# Designing a nanobody against a Methanomicrobiales RNA-binding protein

The target is an RNA-binding protein from Methanomicrobiales.

Target sequence: MKLLGTVVKTCGSRLLIVRCDAARLPRLYGDVFSRRLRPIGKVVDIFGNVASPYAAVFCRGDHSQSAGEKLYTKGDGKWQKSRN

Starting nanobody, numbered sequentially along its chain: EVQLVESGGGVVQPGRSLRLSCAASGFTFSDSIMHWVRQAPGKGLEWIGNIFPDGSTLYNPSLKSLVTISRDDSTNTLYLQMNSLRAEDTAIYYCARRDYDEGLRMYWGKGTLVTVSS

Modelled complex:
Amino acid sequence: MKLLGTVVKTCGSRLLIVRCDAARLPRLYGDVFSRRLRPIGKVVDIFGNVASPYAAVFCRGDHSQSAGEKLYTKGDGKWQKSRN
Amino acid sequence: EVQLVESGGGVVQPGRSLRLSCAASGFTFSDSIMHWVRQAPGKGLEWIGNIFPDGSTLYNPSLKSLVTISRDDSTNTLYLQMNSLRAEDTAIYYCARRDYDEGLRMYWGKGTLVTVSS
Repeated sequence: MKLLGTVVKTCGSRLLIVRCDAARLPRLYGDVFSRRLRPIGKVVDIFGNVASPYAAVFCRGDHSQSAGEKLYTKGDGKWQKSRN
Repeated sequence: EVQLVESGGGVVQPGRSLRLSCAASGFTFSDSIMHWVRQAPGKGLEWIGNIFPDGSTLYNPSLKSLVTISRDDSTNTLYLQMNSLRAEDTAIYYCARRDYDEGLRMYWGKGTLVTVSS
């Protein structure tokens, strides 16, 4: 498991916005885990710029209280050449 | 059905301010995360920032001091305020919406051109 980033915002009960590191961008649709390594959802969007990338994580259940939490992925996502 | 229409572009002098609008229809605007993105001539897309349903924002750090994104849910309108404009801010400006319910499609307006020129 490797660090995805820190939750900076929640939107509704199931969407988390995670501040990421450009060197460790997640794979789109990759599984996301809590700090206790429990699966919580998937990456559904990557946005921002190379200096300040963010990921949107759609969760299986209510994670509206997750601001400040660290989240994890299984491995390195390869950079996608045509990123939106 | 989803439509995004940007307006407010034009020719402005360096140092001036400009506010762009994005009229939205065909989806529940008040529940949506909305983005502003720009493309300078001959360049790739540059993310400016977004705004969440509760009004909070995230910005491209290189632009954070120059831009403000706001929303008016009563009129389904997204705004981009730009201050202290420079020649390098010349671009086509787009509003955008990602549909998290239907295959993660990104919807774009056709853009509004901003030209910063003496």

All structures and binding effects described here are computed predictions, not measurements.

## The CDR1 and CDR3 loops

What happens when the binder receives S30D in CDR1 and M106I in CDR3? This variant is predicted to bind far better. Neither position touches the target steadily before or after, so direct contacts do not explain the gain. Elsewhere, binder L45 gains a contact with target N84, binder L104 moves from target Y29 and V44 to D45, and binder R98 stops packing against D45 but keeps their salt bridge. Both edits carry forward into the template, the best design so far, on which each new variant is built and against which it is judged.

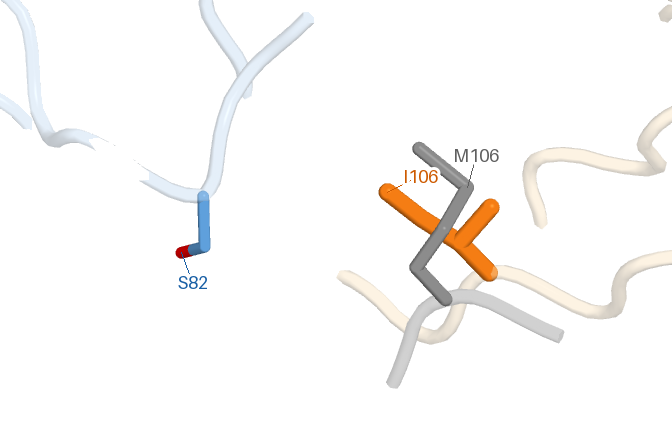
M106I is shown near target S82, with the old side chain gray, the new one orange and the target's residue blue. Here and below, any dashes link polar atoms that lie close in one sampled model; the text counts only contacts that most of the models share.

## CDR2 and CDR3 along the target's strands

How does the binder take S56G in CDR2 with Y100R in CDR3? The pair is predicted to be very harmful, leaving no reliable pose. In the template, S56 hydrogen-bonds to target K9, while Y100 lies against target L15, V44, D45 and A56 and hydrogen-bonds to D45. Glycine removes the serine's hydroxyl, and arginine, although opposite in charge to D45, may be a poor substitute for a ring on this largely nonpolar patch.

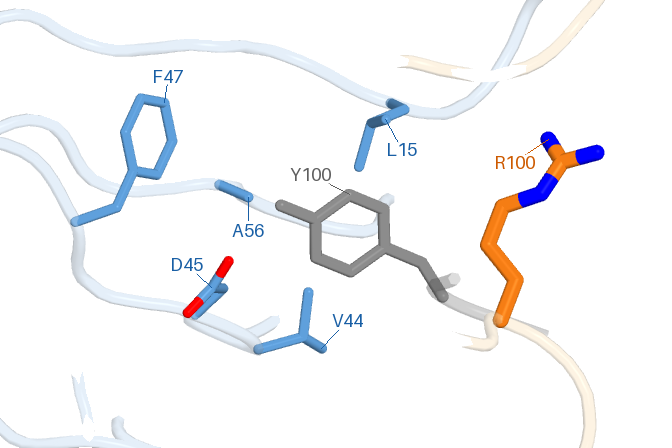
Y100R is overlaid on the template's pose beside target L15, V44, D45, F47 and A56.

What about two tryptophans in CDR2, S56W and L58W? The variant is predicted to bind much worse and cannot be placed with confidence. The edits replace the serine that bonds to target K9 and the leucine that rests on target Y54. Two large rings may not fit here, though either alone could be responsible.

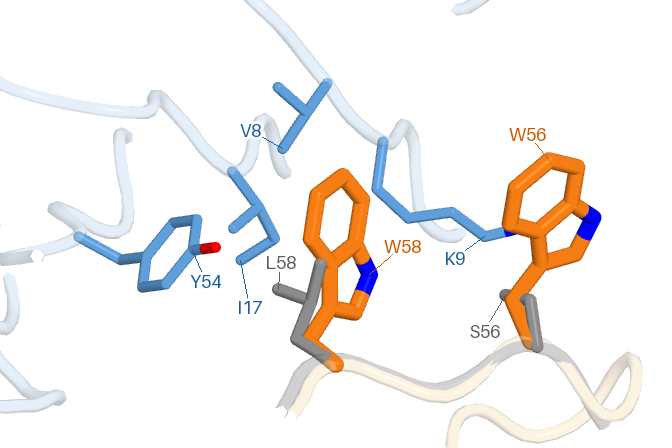
S56W and L58W are overlaid on the template's pose near target V8, K9, I17 and Y54.

What follows from G103P and I106M, both in CDR3? Together they are predicted to be strongly harmful. The proline reaches target L28, Y29 and V44, where glycine had no steady contact, and the restored methionine has no steady partner. The pose shifts: binder I33 trades target C11 for L15, binder H35 bonds to target D45, and binder N50 meets target F47, while binder L45 and W47 lose target N84 and Y54, respectively. New contacts evidently do not guarantee improvement. The cost could lie in proline's rigid backbone, the reversal at 106, or both.

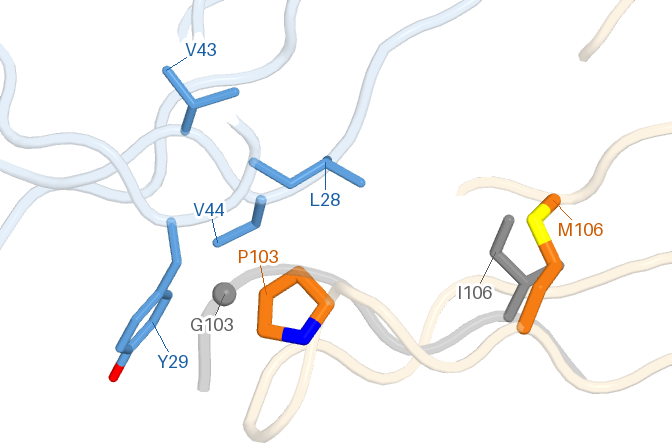
G103P and I106M appear with target L28, Y29, V43 and V44, with the old binder overlaid on the new pose.

How do the conservative edits L58V in CDR2 and R98K in CDR3 fare? Predicted binding is far worse, and no dependable pose emerges. Valine is shorter than the leucine that reaches target Y54. Lysine keeps the charge of the arginine that pairs with target D45, but lacks its broad, hydrogen-bonding tip. Reach and shape may therefore matter even when the chemical class is preserved.

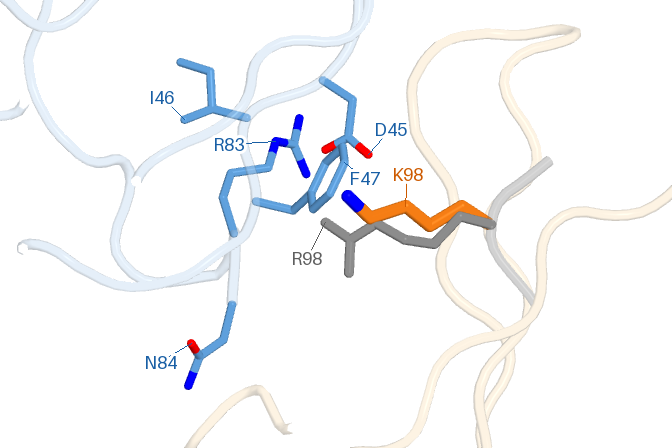
R98K is overlaid on the template's pose near target D45, I46, F47, R83 and N84.

What if CDR2 takes two glycines, N50G and S56G? These edits are predicted to be very harmful, and the binder's placement becomes uncertain. In the template, N50 only grazes target F47, while S56 bonds to target K9. Removing both side chains may sacrifice that bond and make the loop more flexible.

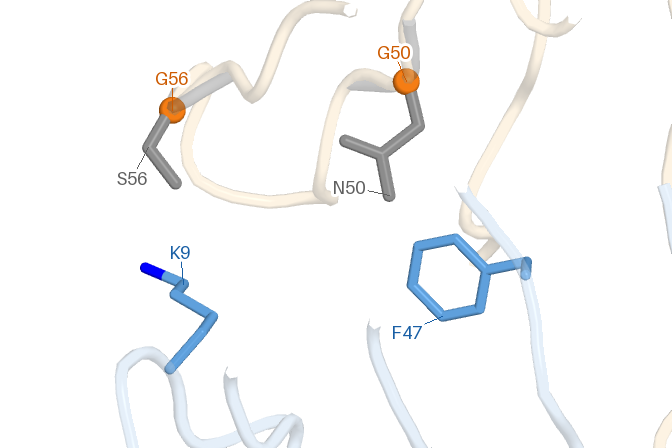
N50G and S56G are overlaid on the template's pose beside target K9 and F47.

## The surfaces around target C11 and D45

Where does I33T in CDR1 with D54F in CDR2 lead? The variant is predicted to bind much worse, with no trustworthy pose. The template's I33 sits against target C11, and its D54 forms a salt bridge with target K9. Threonine offers less nonpolar surface and phenylalanine has no charge, so either edit could account for the loss.

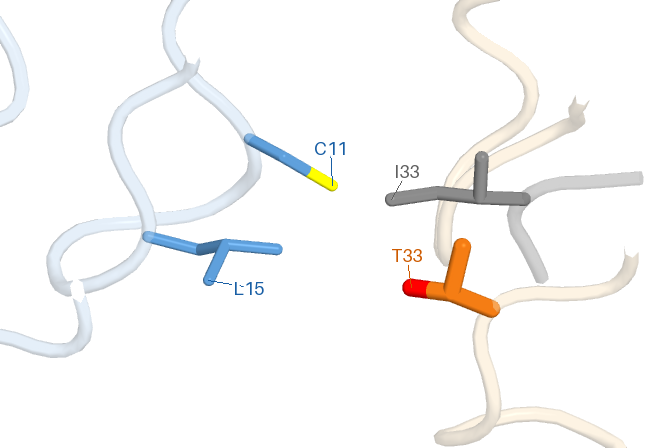
I33T is shown with target C11 and L15.

And if the edits stay hydrophobic, with I33L in CDR1 and L58V in CDR2? This pair is also predicted to be highly harmful, and its pose is unresolved. Leucine changes the branching of the side chain that meets target C11, and valine shortens the one that meets target Y54. Both variants carrying L58V fare poorly, but neither isolates it.

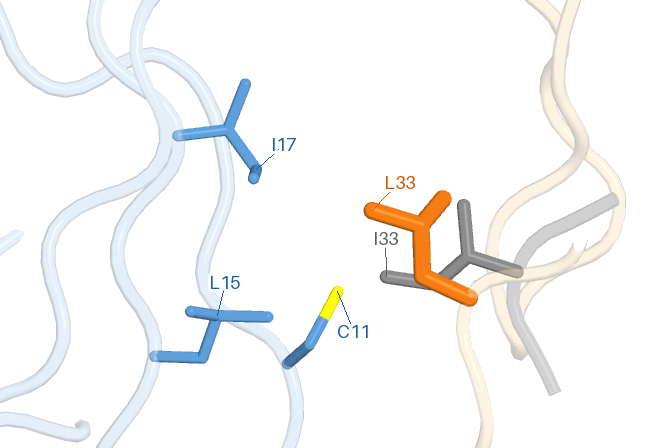
I33L is shown with target C11, L15 and I17.

What comes of exchanging the aromatic and charged positions in CDR3 through R98W and Y100R? Binding is predicted to be far worse, with no settled pose. Both original residues engage target D45, R98 by a salt bridge and Y100 by a hydrogen bond. The loop still has a ring and a positive charge, which suggests that their placement matters.

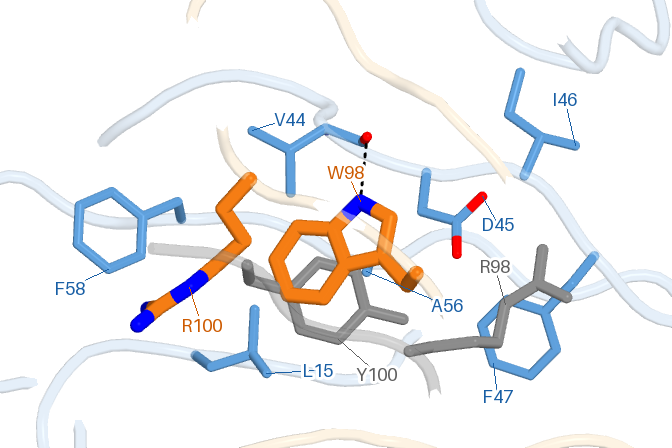
R98W and Y100R appear among target L15, V44, D45, I46, F47, A56 and F58.

How does the binder respond to I33T in CDR1 with L104G in CDR3? The combination is predicted to be very harmful and yields no reliable arrangement of the complex. It shrinks the side chains lying against target C11 and D45, respectively, plausibly weakening the packing in two loops at once.

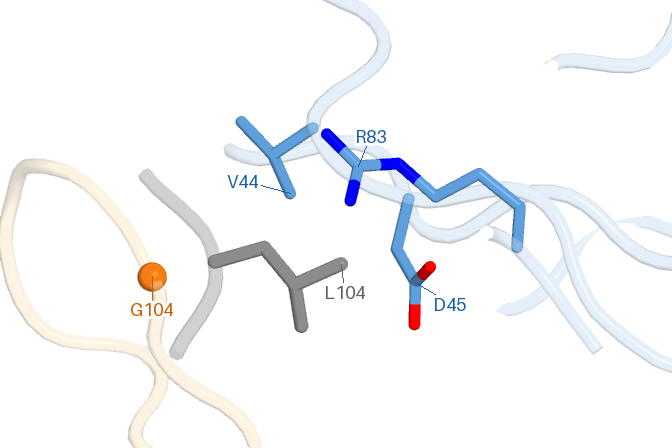
L104G is overlaid on the template's pose near target V44, D45 and R83.

## The patches at target K9 and L15

What do F52N and D54A do in CDR2? The variant is predicted to bind far worse, and its position is uncertain. The template's F52 covers target K9, C11 and I17, while its D54 pairs with that lysine's charge. Small, polar asparagine probably cannot replace the ring's packing, and alanine cannot form a salt bridge.

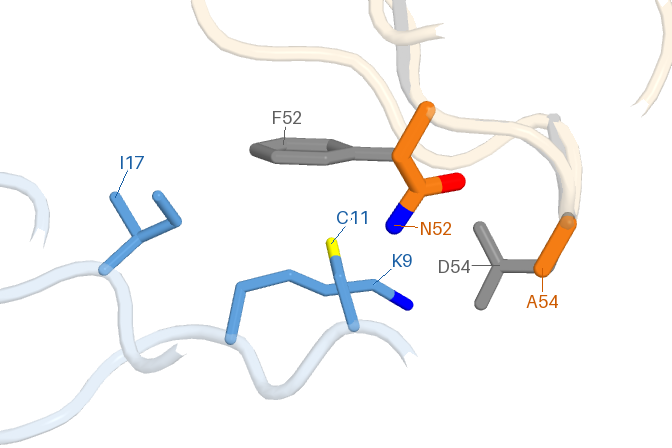
F52N and D54A are overlaid on the template's pose beside target K9, C11 and I17.

What about D54Y and L58I in the same loop? They are predicted to be strongly harmful, with no dependable pose. Tyrosine removes the negative charge facing target K9. Isoleucine matches leucine in size but branches nearer the backbone, which may alter the fit against the target's own Y54.

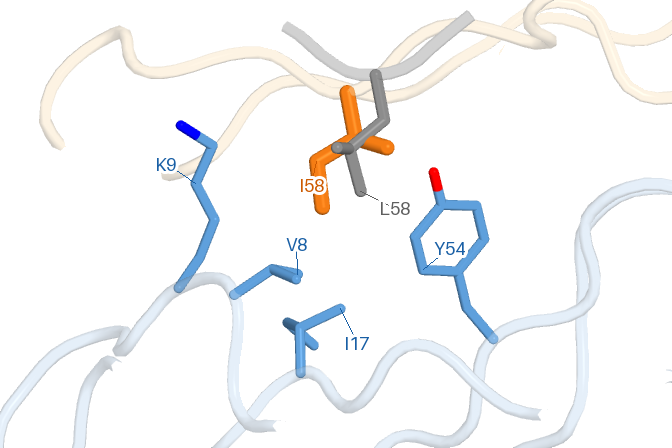
L58I is shown with target V8, K9, I17 and Y54.

How does CDR3 take Y100G with I106M? Predicted binding is much worse, and the binder cannot be confidently placed. Glycine removes the ring that covers target L15, V44 and A56, along with the hydroxyl available to target D45. That is a plausible cause, although reversing the earlier edit at binder position 106 may also contribute.

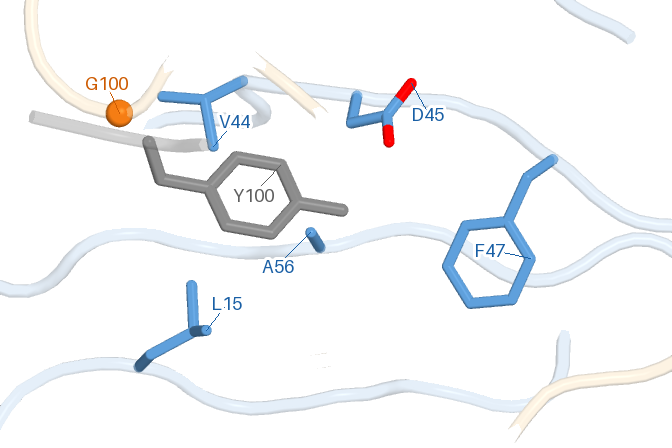
Y100G is overlaid on the template's pose beside target L15, V44, D45, F47 and A56.

What happens with closer substitutes, D54N in CDR2 and Y100H in CDR3? These too are predicted to be very harmful, leaving the pose unresolved. Asparagine keeps aspartate's shape but not the charge that attracts target K9. Histidine keeps a ring, but a smaller, more polar one that may cover target L15 and V44 less well.

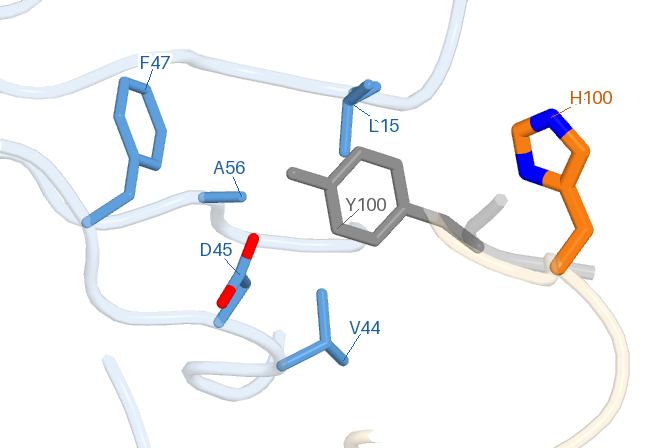
Y100H is overlaid on the template's pose near target L15, V44, D45, F47 and A56.

## CDR1 and its neighboring loops

What is the effect of F29S and D31L in CDR1? The variant is predicted to bind better, and it becomes the template with both edits retained. Neither original residue has a steady target contact, nor does the new serine, but L31 now rests on target F58. Leucine suits an aromatic surface better than aspartate does, which may explain the gain, though F29S could contribute by reshaping the loop.

The pose also shifts. Binder I33 moves from target C11 to D45, binder H35 hydrogen-bonds to D45, and binder N50 settles against target F47. Binder L45 and F52 lose target N84 and K9, respectively.

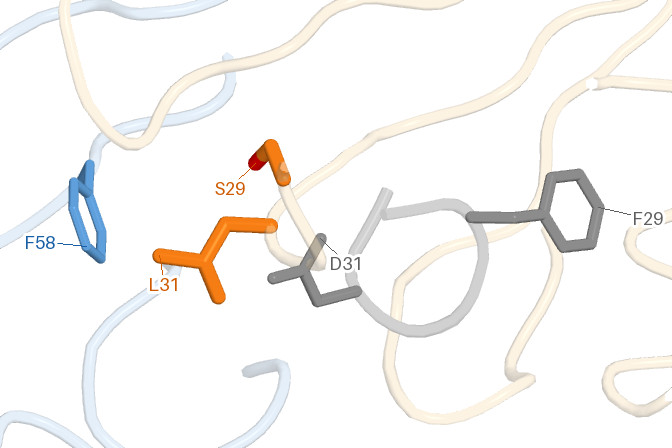
F29S and D31L appear with target F58, with the old binder overlaid on the new pose.

How does this template respond to H35F in CDR1 and L104E in CDR3? The pair is predicted to be highly harmful. Phenylalanine keeps histidine's contact with target F47 but loses its hydrogen bond to target D45. Glutamate still touches target V44 and bonds to target Y29, but gives up leucine's packing on target L28 and Y29. Elsewhere, binder L31 gains target C11 and L15, and binder F52 regains target K9, while binder I33, D54 and L58 lose target D45, C11 and F47, respectively. The lost bond and a charge on a nonpolar patch are both plausible costs.

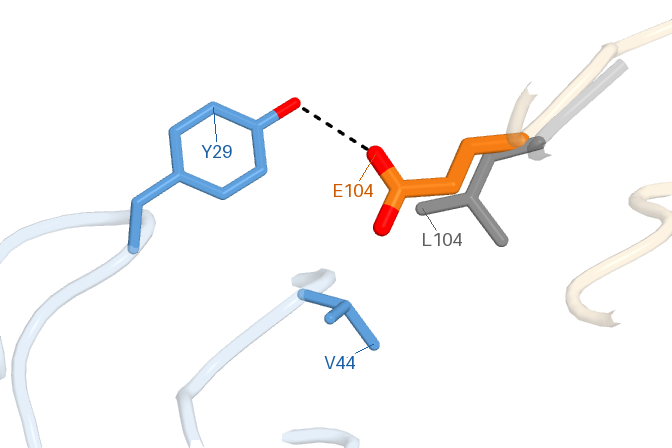
L104E appears with target Y29 and V44, with the old binder overlaid on the new pose.

What if hydroxyl groups enter through I33T in CDR1 and F52Y in CDR2? The variant is predicted to bind far worse. Threonine only brushes target D45, where isoleucine packs against it. Tyrosine keeps target C11 and I17 but trades F47 for L15. Binder D54 gains a hydrogen bond to the backbone of target G12, yet binder L31, N50 and S56 lose target F58, F47 and K9, respectively. Small edits thus seem able to disturb contacts beyond their own positions.

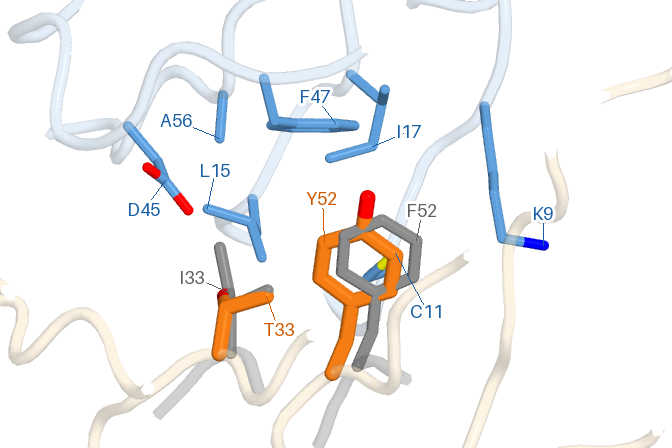
I33T and F52Y appear among target K9, C11, L15, I17, D45, F47 and A56.

## The whole interface

The best design carries F29S, S30D, D31L and M106I, and is predicted to bind far better than the starting nanobody, with a confidently modelled interface.

Final sequence: EVQLVESGGGVVQPGRSLRLSCAASGFTSDLSIMHWVRQAPGKGLEWIGNIFPDGSTLYNPSLKSLVTISRDDSTNTLYLQMNSLRAEDTAIYYCARRDYDEGLRIYWGKGTLVTVSS

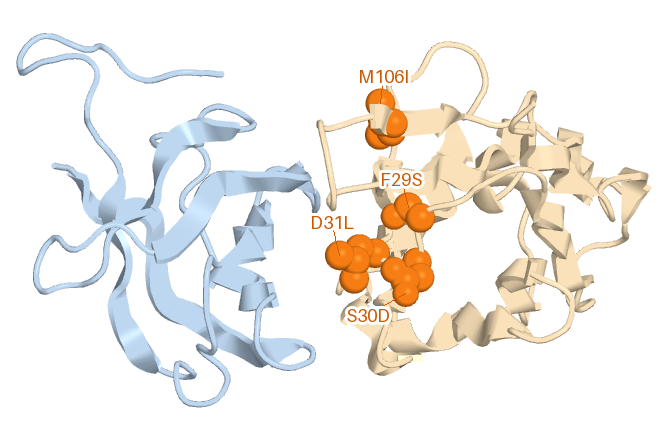
The final complex shows the target in pale blue and the binder in pale orange, with side chains that differ from the start as orange spheres.

The predictions favor nonpolar coverage of the target's strands. Binder W47, F52 and L58, joined by H35 and N50, surround target F47. Binder F52 also covers target C11 and I17, and binder L58 reaches target Y54. A tyrosine at binder position 100 spans target L15, V44 and F58, a leucine at 31 meets F58, and a leucine at 104 covers target L28, Y29 and V44.

They also favor well-placed polar partners. Target D45 receives a salt bridge from binder R98 and a hydrogen bond from binder H35, with binder I33 packed alongside, while target K9 bonds to binder S56. Aspartate remains the favored residue at binder position 54, although it ends up against target C11. Binder S29, D30 and I106 are worth keeping despite having no steady contact, since they arrive in pairs predicted to be helpful.

Because every edit comes in a pair, these preferences for single positions are inferences. Taken together, the predictions argue against trimming contact residues to glycine, crowding CDR2 with tryptophans, making the packing residues more polar, or replacing the partners of target D45 and K9, even with close chemical relatives.